# Designing a minibinder against HisH

An aromatic side chain marks this site on imidazole glycerol phosphate synthase subunit HisH: a phenylalanine on a short strand, with several leucines in the neighboring helices and loops. Every structure and outcome here comes from computer prediction and assessment of the interface, not from measurement.

Target sequence: CLGMQLLCAHSEEGDTACLGLIPATVRRFVERPGLRVPHMGWNGLSAQREHPLLHGLGESAQAYFVHSYAVPVNEWTLASADYGEPFSAVVARGNFHGMQFHPERSAAVGARLLRNFLEL

Starting binder, 68 residues: QKNRKYRILELAEGLFFRIPASFAAKYPDFDSMSKKERVELIKKFLRKNGPVGEEYENFYKNLDKIAQ

Computed backbone of the complex, before any changes:
């Protein structure tokens, strides 16, 4: 996925330099028994801090993911998810915001996030 | 009730830039901007309202690559 990962300094996908706003490297998930790559399907979101973008999502909010590479949890992470290891699902730095999941495929959670974003 | 202090520019799937509505209002074609136009608007905003200095030159160059 191109979007949120572009905010990082570097990505293992294609050994590519990115925008450099988040000083981290995008890395491929490690396969293990019961945990295939790509990460594909519904997964829960965990808020790392209180933020208006996350308002009203609820404790059991789930989003739909399709990706083989992920941004590590960092100080700009608003929400994380877990797929064998924690990773950033929603990040924000300055005016830039990123979402790893597909909001259009994430039903009410996706719609709520986009609405919150427009109302910040 | 909705209170829109900001407008949103999508630069790539899942990558967004939040810009003040007052700034966006200066551009009547805001809703129809191409990706290149969006990048130029963001750079104008950041040069006026964001950090300046040599450490951000690579960022601006990389941002131009998104427009291409």
């Amino acid at each position: 996925c191109l979007g949120m990962q572009l905010l990082c300094a570097h990505s293992e996908e294609g050994d590519t330099a990115c925008l450099g706003l988040i000083p981290a490297t995008v890395r491929r998930f490690v396969e293990r028994p019961g945990l295939r790559v790509p990460h594909m399907g519904w997964n829960g979101l965990s808020a790392q801090r209180e933020h208006p973008l996350l308002h009203g999502l609820g404790e059991s909010a789930q989003a739909y993911f399709v990706h083989s590479y992920a941004v590590p949890v960092n100080e700009w992470t608003l929400a994380s998810a877990d797929y064998g290891e924690p990773f950033s699902a929603v990040v924000a730095r300055g005016n830039f915001h990123g979402m790893q999941f597909h909001p259009e495929r994430s039903a009410a959670v996706g719609a709520r996030l986009l609405r919150n974003f427009l109302e910040l | 009730q909705k209170n829109r202090k900001y407008r949103i520019l999508e630069l790539a799937e899942g990558l967004f830039f939040r810009i003040p509505a007052s700034f966006a209002a200066k551009y009547p074609d805001f809703d129809s901007m191409s990706k290149k136009e969006r990048v130029e608007l963001i750079k104008k905003f950041l040069r006026k309202n964001g950090p300046v200095g040599e450490e951000y030159e690579n960022f601006y160059k990389n941002l131009d690559k998104i427009a291409q």

That phenylalanine, target Phe96, meets binder Leu11, Phe17, Leu46 and Phe59. Binder Gly14, Phe16 and Arg18 form backbone hydrogen bonds with target Met99, His97 and Asn95, respectively, while the binder's helix 3 covers target Leu19.

Each variant is made from the template, meaning the best design so far. Replacements, numbered strands and numbered helices always belong to the binder.

## The binder's strands and their surroundings

What does F16Y+D29N+N62Q do to the starting design?

Prediction: Computed binding goes up, and this variant becomes the template. On strand 2, Tyr16 keeps phenylalanine's backbone bond to target His97 and its packing on Phe117. On helix 3, the longer Gln62 trades a hydrogen bond to target Cys18 for packing there, retaining Leu19. Binder Leu63 now reaches target Phe96, while Asn29 sits in a binder loop outside the interface. No single replacement can be credited.

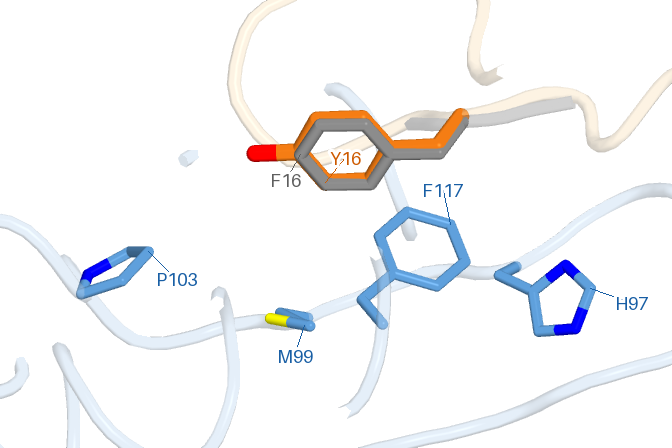
F16Y beside target His97, Met99, Pro103 and Phe117, with the old side chain gray, the new one orange and target residues blue. In every panel, a dashed line is a polar contact in that particular model; the text counts only contacts that most of the models share.

How does R4T+Y6F+F17T compare?

Prediction: It scores far below the template. Binder Thr17 hydrogen-bonds to target Asn95 and still touches Phe96, but binder Arg18 loses its backbone pairing with Asn95 and its packing on His97. Binder positions 4 and 6 only grazed the target to begin with. New polar bonds may be poor compensation for an aromatic ring and intact strand pairing.

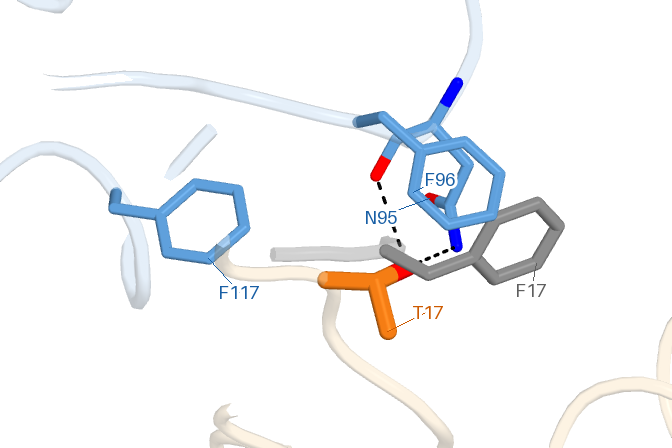
F17T with target Asn95, Phe96 and Phe117.

What follows from R4K+Y6E+F45I?

Prediction: The modelled interface deteriorates sharply. Binder Arg4, Tyr6 and Phe45 only brushed target Leu118, Leu120 and Asn95, respectively, yet the variant cannot be placed reliably. Such light contacts do not explain the loss, though removing aromatic rings from strand 1 and helix 2 might unsettle the binder's fold.

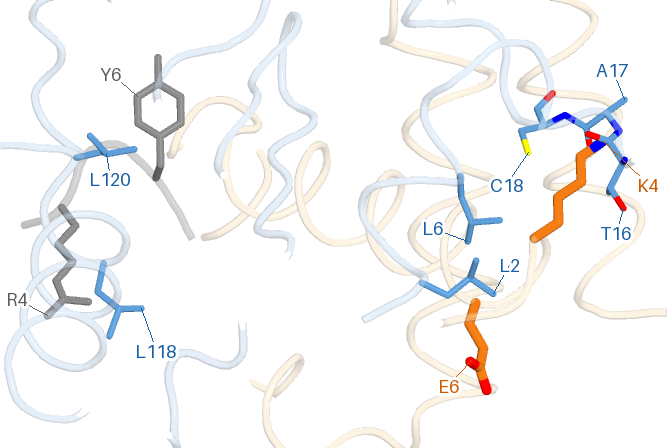
R4K+Y6E laid onto the template's pose, with target Leu2, Leu6, Cys18, Leu118 and Leu120.

Where does R4Q+A12F+F45R stand?

Prediction: Far below the template. On strand 1, Ala12 skimmed target Gly3, whereas Phe12 rests on target Leu6. Binder Leu15 loses that same leucine, suggesting that the ring displaces it. Binder Leu11 also leaves target Phe96, and binder Arg18 loses its backbone pairing with Asn95. The binder's Gln4 remains marginal, and its Arg45 makes no lasting contact.

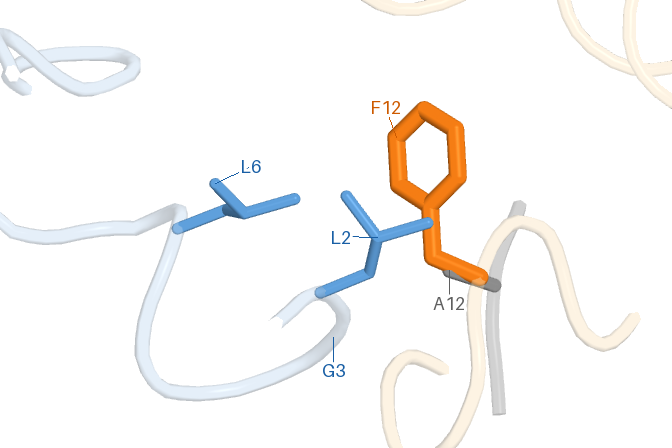
A12F near target Leu2, Gly3 and Leu6.

What is the effect of I8Y+L63H?

Prediction: Computed binding goes down. Binder Tyr8 keeps target Phe117 but loses Leu118. On helix 3, His63 only grazes target Leu19, where leucine packed against both Leu19 and Phe96. A new salt bridge from binder Glu55 to target Arg93 does not make up the difference. These hydrophobic patches probably suit aliphatic side chains better than polar rings.

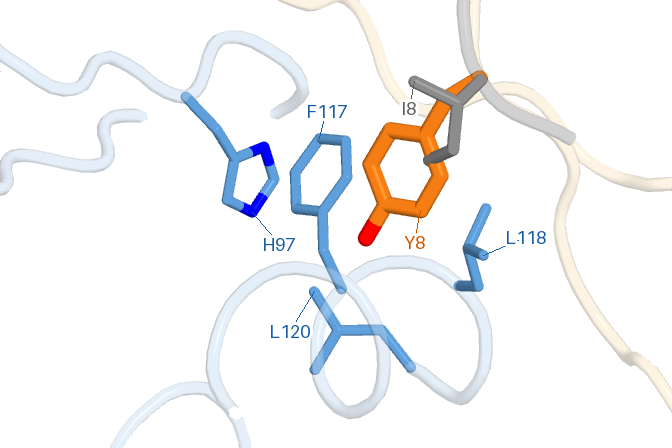
I8Y with target His97, Phe117, Leu118 and Leu120.

## The periphery and the central strand

How does M33F+A67G fare?

Prediction: The pair is computed to be favorable and is carried forward. Neither loop position 33 nor position 67 in helix 3 holds a steady target contact, before or after. Elsewhere, binder Asn58 gains a hydrogen bond to the backbone of target Cys18, binder Gln62 reaches target Ala17, and binder Leu63 leaves target Phe96. A small adjustment of helix 3 may be responsible.

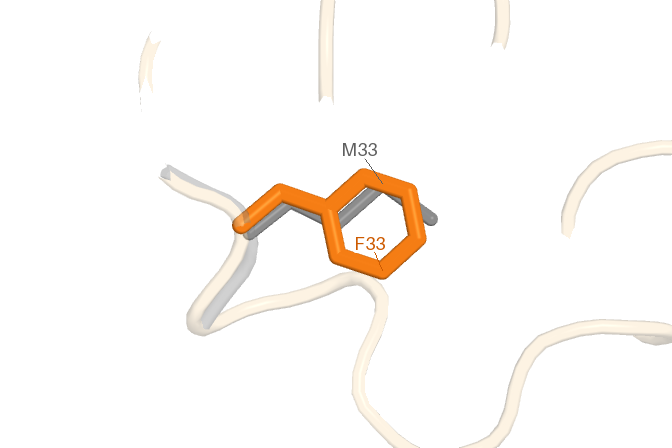
M33F, with no target residue close enough to draw.

What happens with G14Y+L15Y?

Prediction: Computed binding falls steeply, and no dependable pose emerges. In the template, binder Gly14 pairs with the backbone of target Met99, and binder Leu15 nestles against target Gly3, Leu6 and Leu7. Adjacent tyrosines probably crowd this close approach at the entrance to strand 2.

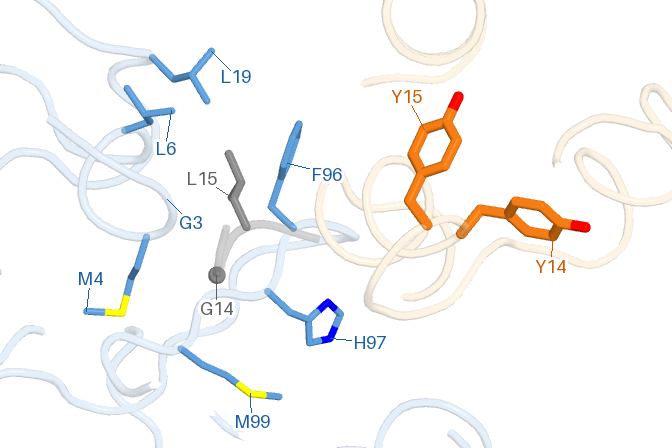
G14Y+L15Y laid onto the template's pose, with target Gly3, Leu6, Phe96 and Met99.

And with L15Y+L63M?

Prediction: This variant scores far below the template, and its placement is uncertain. Binder Gly14 is intact, so replacing it is not necessary for such a loss. Tyrosine may fit poorly where binder Leu15 met the target helix, although changing binder Leu63, which lay against target Leu19, could contribute.

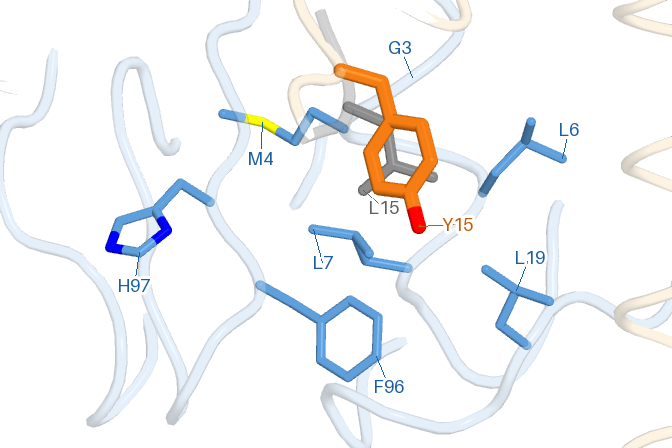
L15Y among target Gly3, Met4, Leu6, Leu7 and Leu19.

What does F23Y+F45Y+P51V bring?

Prediction: The modelled interface improves, making this the new template. On helix 2, Tyr45 brushes target Asn95 just as phenylalanine did. Binder Tyr23, in helix 1, and Val51, in a loop, stay off the interface. The contacts do not explain the gain.

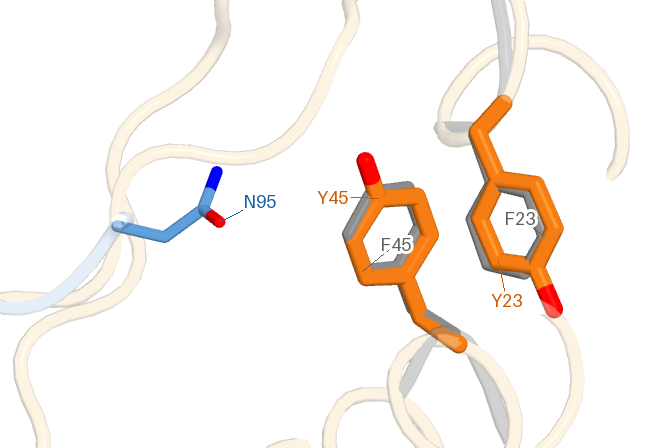
F23Y+F45Y, with target Asn95.

## The target's loops and the adjoining strand

How does Y16Q+Q62N score?

Prediction: Below the template. Binder Gln16 preserves the backbone bond to target His97 and the contact with Phe117, but lacks tyrosine's packing on His97. Binder Asn62 leaves target Leu19 and hydrogen-bonds to the Cys18 backbone, while binder Asn58 loses its own bond there. Reduced packing at either replaced position is a plausible cause.

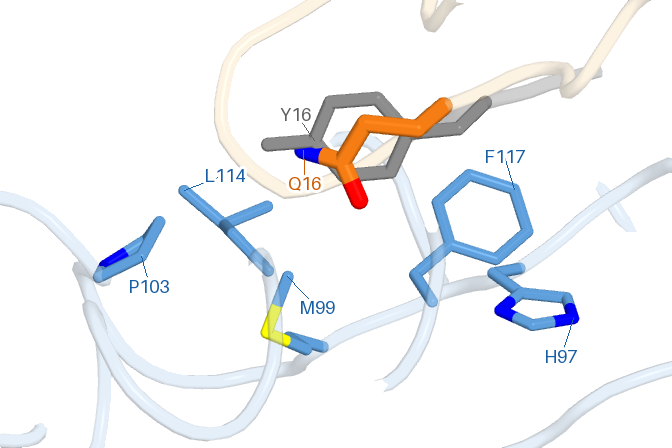
Y16Q beside target His97, Met99, Pro103, Leu114 and Phe117.

What comes of R4E+E13D?

Prediction: Computed binding is about unchanged, and the template stays. In the binder loop, Asp13 keeps the backbone bond to target Gly3 and the packing on Cys1. The shorter side chain loses the hydrogen bond to target His102 but also avoids the like charge of Glu104, so these effects may cancel. Binder position 4 remains peripheral.

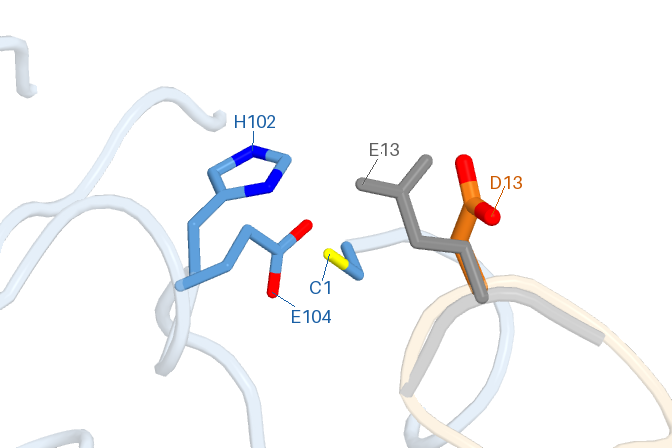
E13D with target Cys1, His102 and Glu104.

How does the interface respond to F17W+Y45L+Q62R?

Prediction: The combination is computed to be strongly unfavorable. Binder Trp17 still packs on target Asn95 and Phe96, and binder Arg62 keeps glutamine's contacts while adding a bond to the target Cys18 backbone. However, binder Glu13 and Asn58 lose their hydrogen bonds to target His102 and Cys18, and binder Leu45 no longer brushes Asn95. The bulkier side chains may strain the fit, but the contacts only partly account for so large a drop.

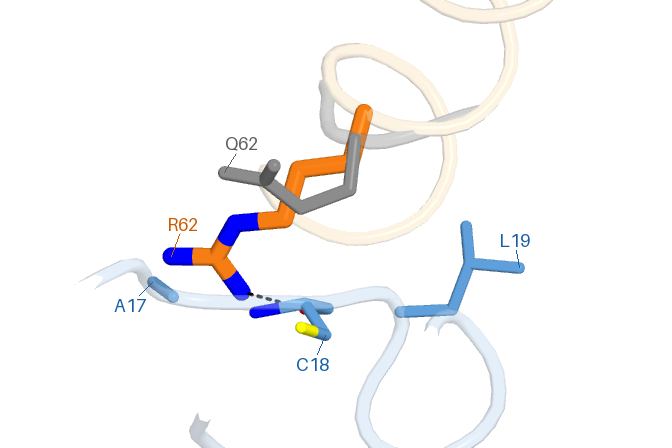
Q62R against target Ala17, Cys18 and Leu19.

What does G14D+R18E+L63M do?

Prediction: The modelled interface deteriorates severely, leaving no trustworthy pose. Binder Gly14 and Arg18 held opposite ends of the strand pairing, at target Met99 and Asn95. Aspartate adds bulk and charge where there was no side chain, and glutamate reverses the charge of a residue that lay along target His97 and Leu120. Either could disrupt the pairing, and the share due to L63M is unknown.

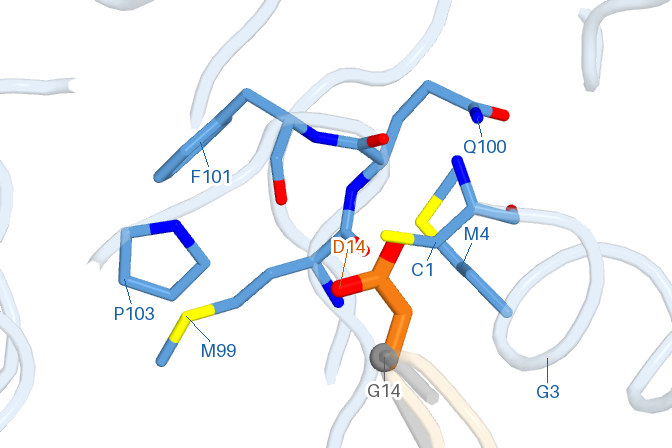
G14D laid onto the template's pose, near target Cys1, Gly3, Met4, Met99 and Pro103.

## The hydrophobic patches

Where does I8M+L15Y+Q62V land?

Prediction: It scores far below the template and has no reliable placement. The replacements affect the binder's contacts with target Phe117, the helix bearing Leu6, and the loop bearing Cys18. Every variant containing L15Y has fared this way, which points to the tyrosine without isolating it.

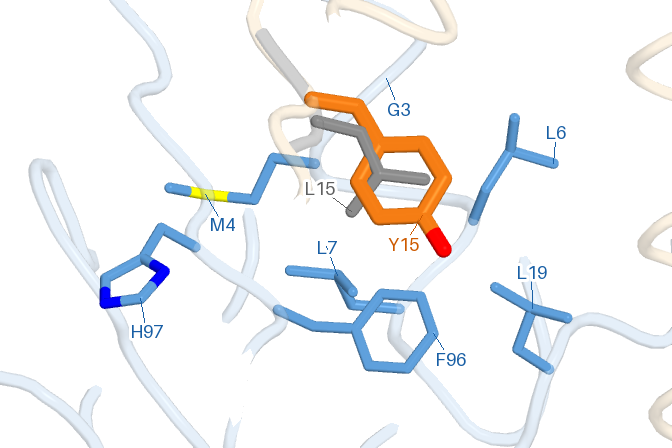
L15Y with target Gly3, Leu6, Leu7, Phe96 and His97.

What results from I8M+L15K+I66F?

Prediction: Computed binding drops a long way, and the binder adopts a different pose. Its Lys15 leaves the target helix that leucine covered and hydrogen-bonds to the backbones of target Phe117, Leu118 and Leu120. Binder position 66 moves from target Leu6 and Leu19 to Leu118, while binder Met8 loses steady contact. The cost of burying a charge among leucines may drive the rearrangement.

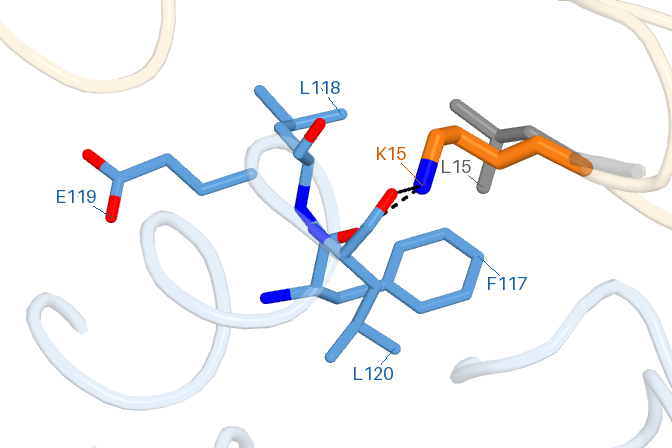
L15K with the template laid onto the variant's pose, beside target Phe117, Leu118, Glu119 and Leu120.

How does F33M+I42V+E55K compare?

Prediction: It scores about level with the template, which is retained. On helix 2, Val42 gains a light touch on target Phe96, while binder Leu11 loses its packing there. Binder positions 33 and 55 make no steady contact. Restoring Met33 without a net cost suggests that Phe33 is not essential, although the other replacements could mask an effect.

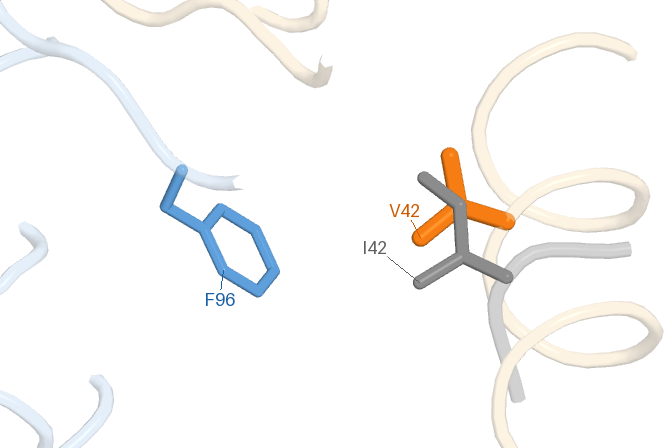
I42V near target Phe96.

## The whole interface

The best design carries F16Y+F23Y+D29N+M33F+F45Y+P51V+N62Q+A67G. It scores far above the start, and its interface is predicted with confidence.

Final sequence: QKNRKYRILELAEGLYFRIPASYAAKYPNFDSFSKKERVELIKKYLRKNGVVGEEYENFYKQLDKIGQ

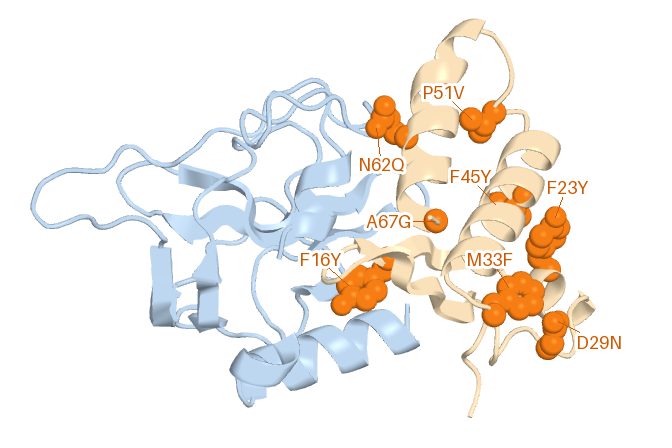
The final complex, with the target pale blue, the binder pale orange and side chains that differ from the start as orange spheres.

The predictions favor a binder that pairs its backbone with the target from Asn95 to Met99 and packs hydrophobic side chains around that pairing. Because replacements came in groups, individual preferences remain inferences. At the center, the favored binder has glycine at 14, leucine at 15 against target Leu6 and Leu7, an aromatic ring at 16 against His97 and Phe117, phenylalanine at 17 on Phe96, and arginine at 18. Binder position 13 appears to accept either acidic side chain.

On the flanks, the predictions favor binder Ile8 on target Phe117, and binder Phe59, Gln62, Leu63 and Ile66 around target Leu19. They disfavor bulk or charge at binder positions 14 and 15, a large ring at 12, and new polar contacts gained at the expense of hydrophobic packing or backbone pairing.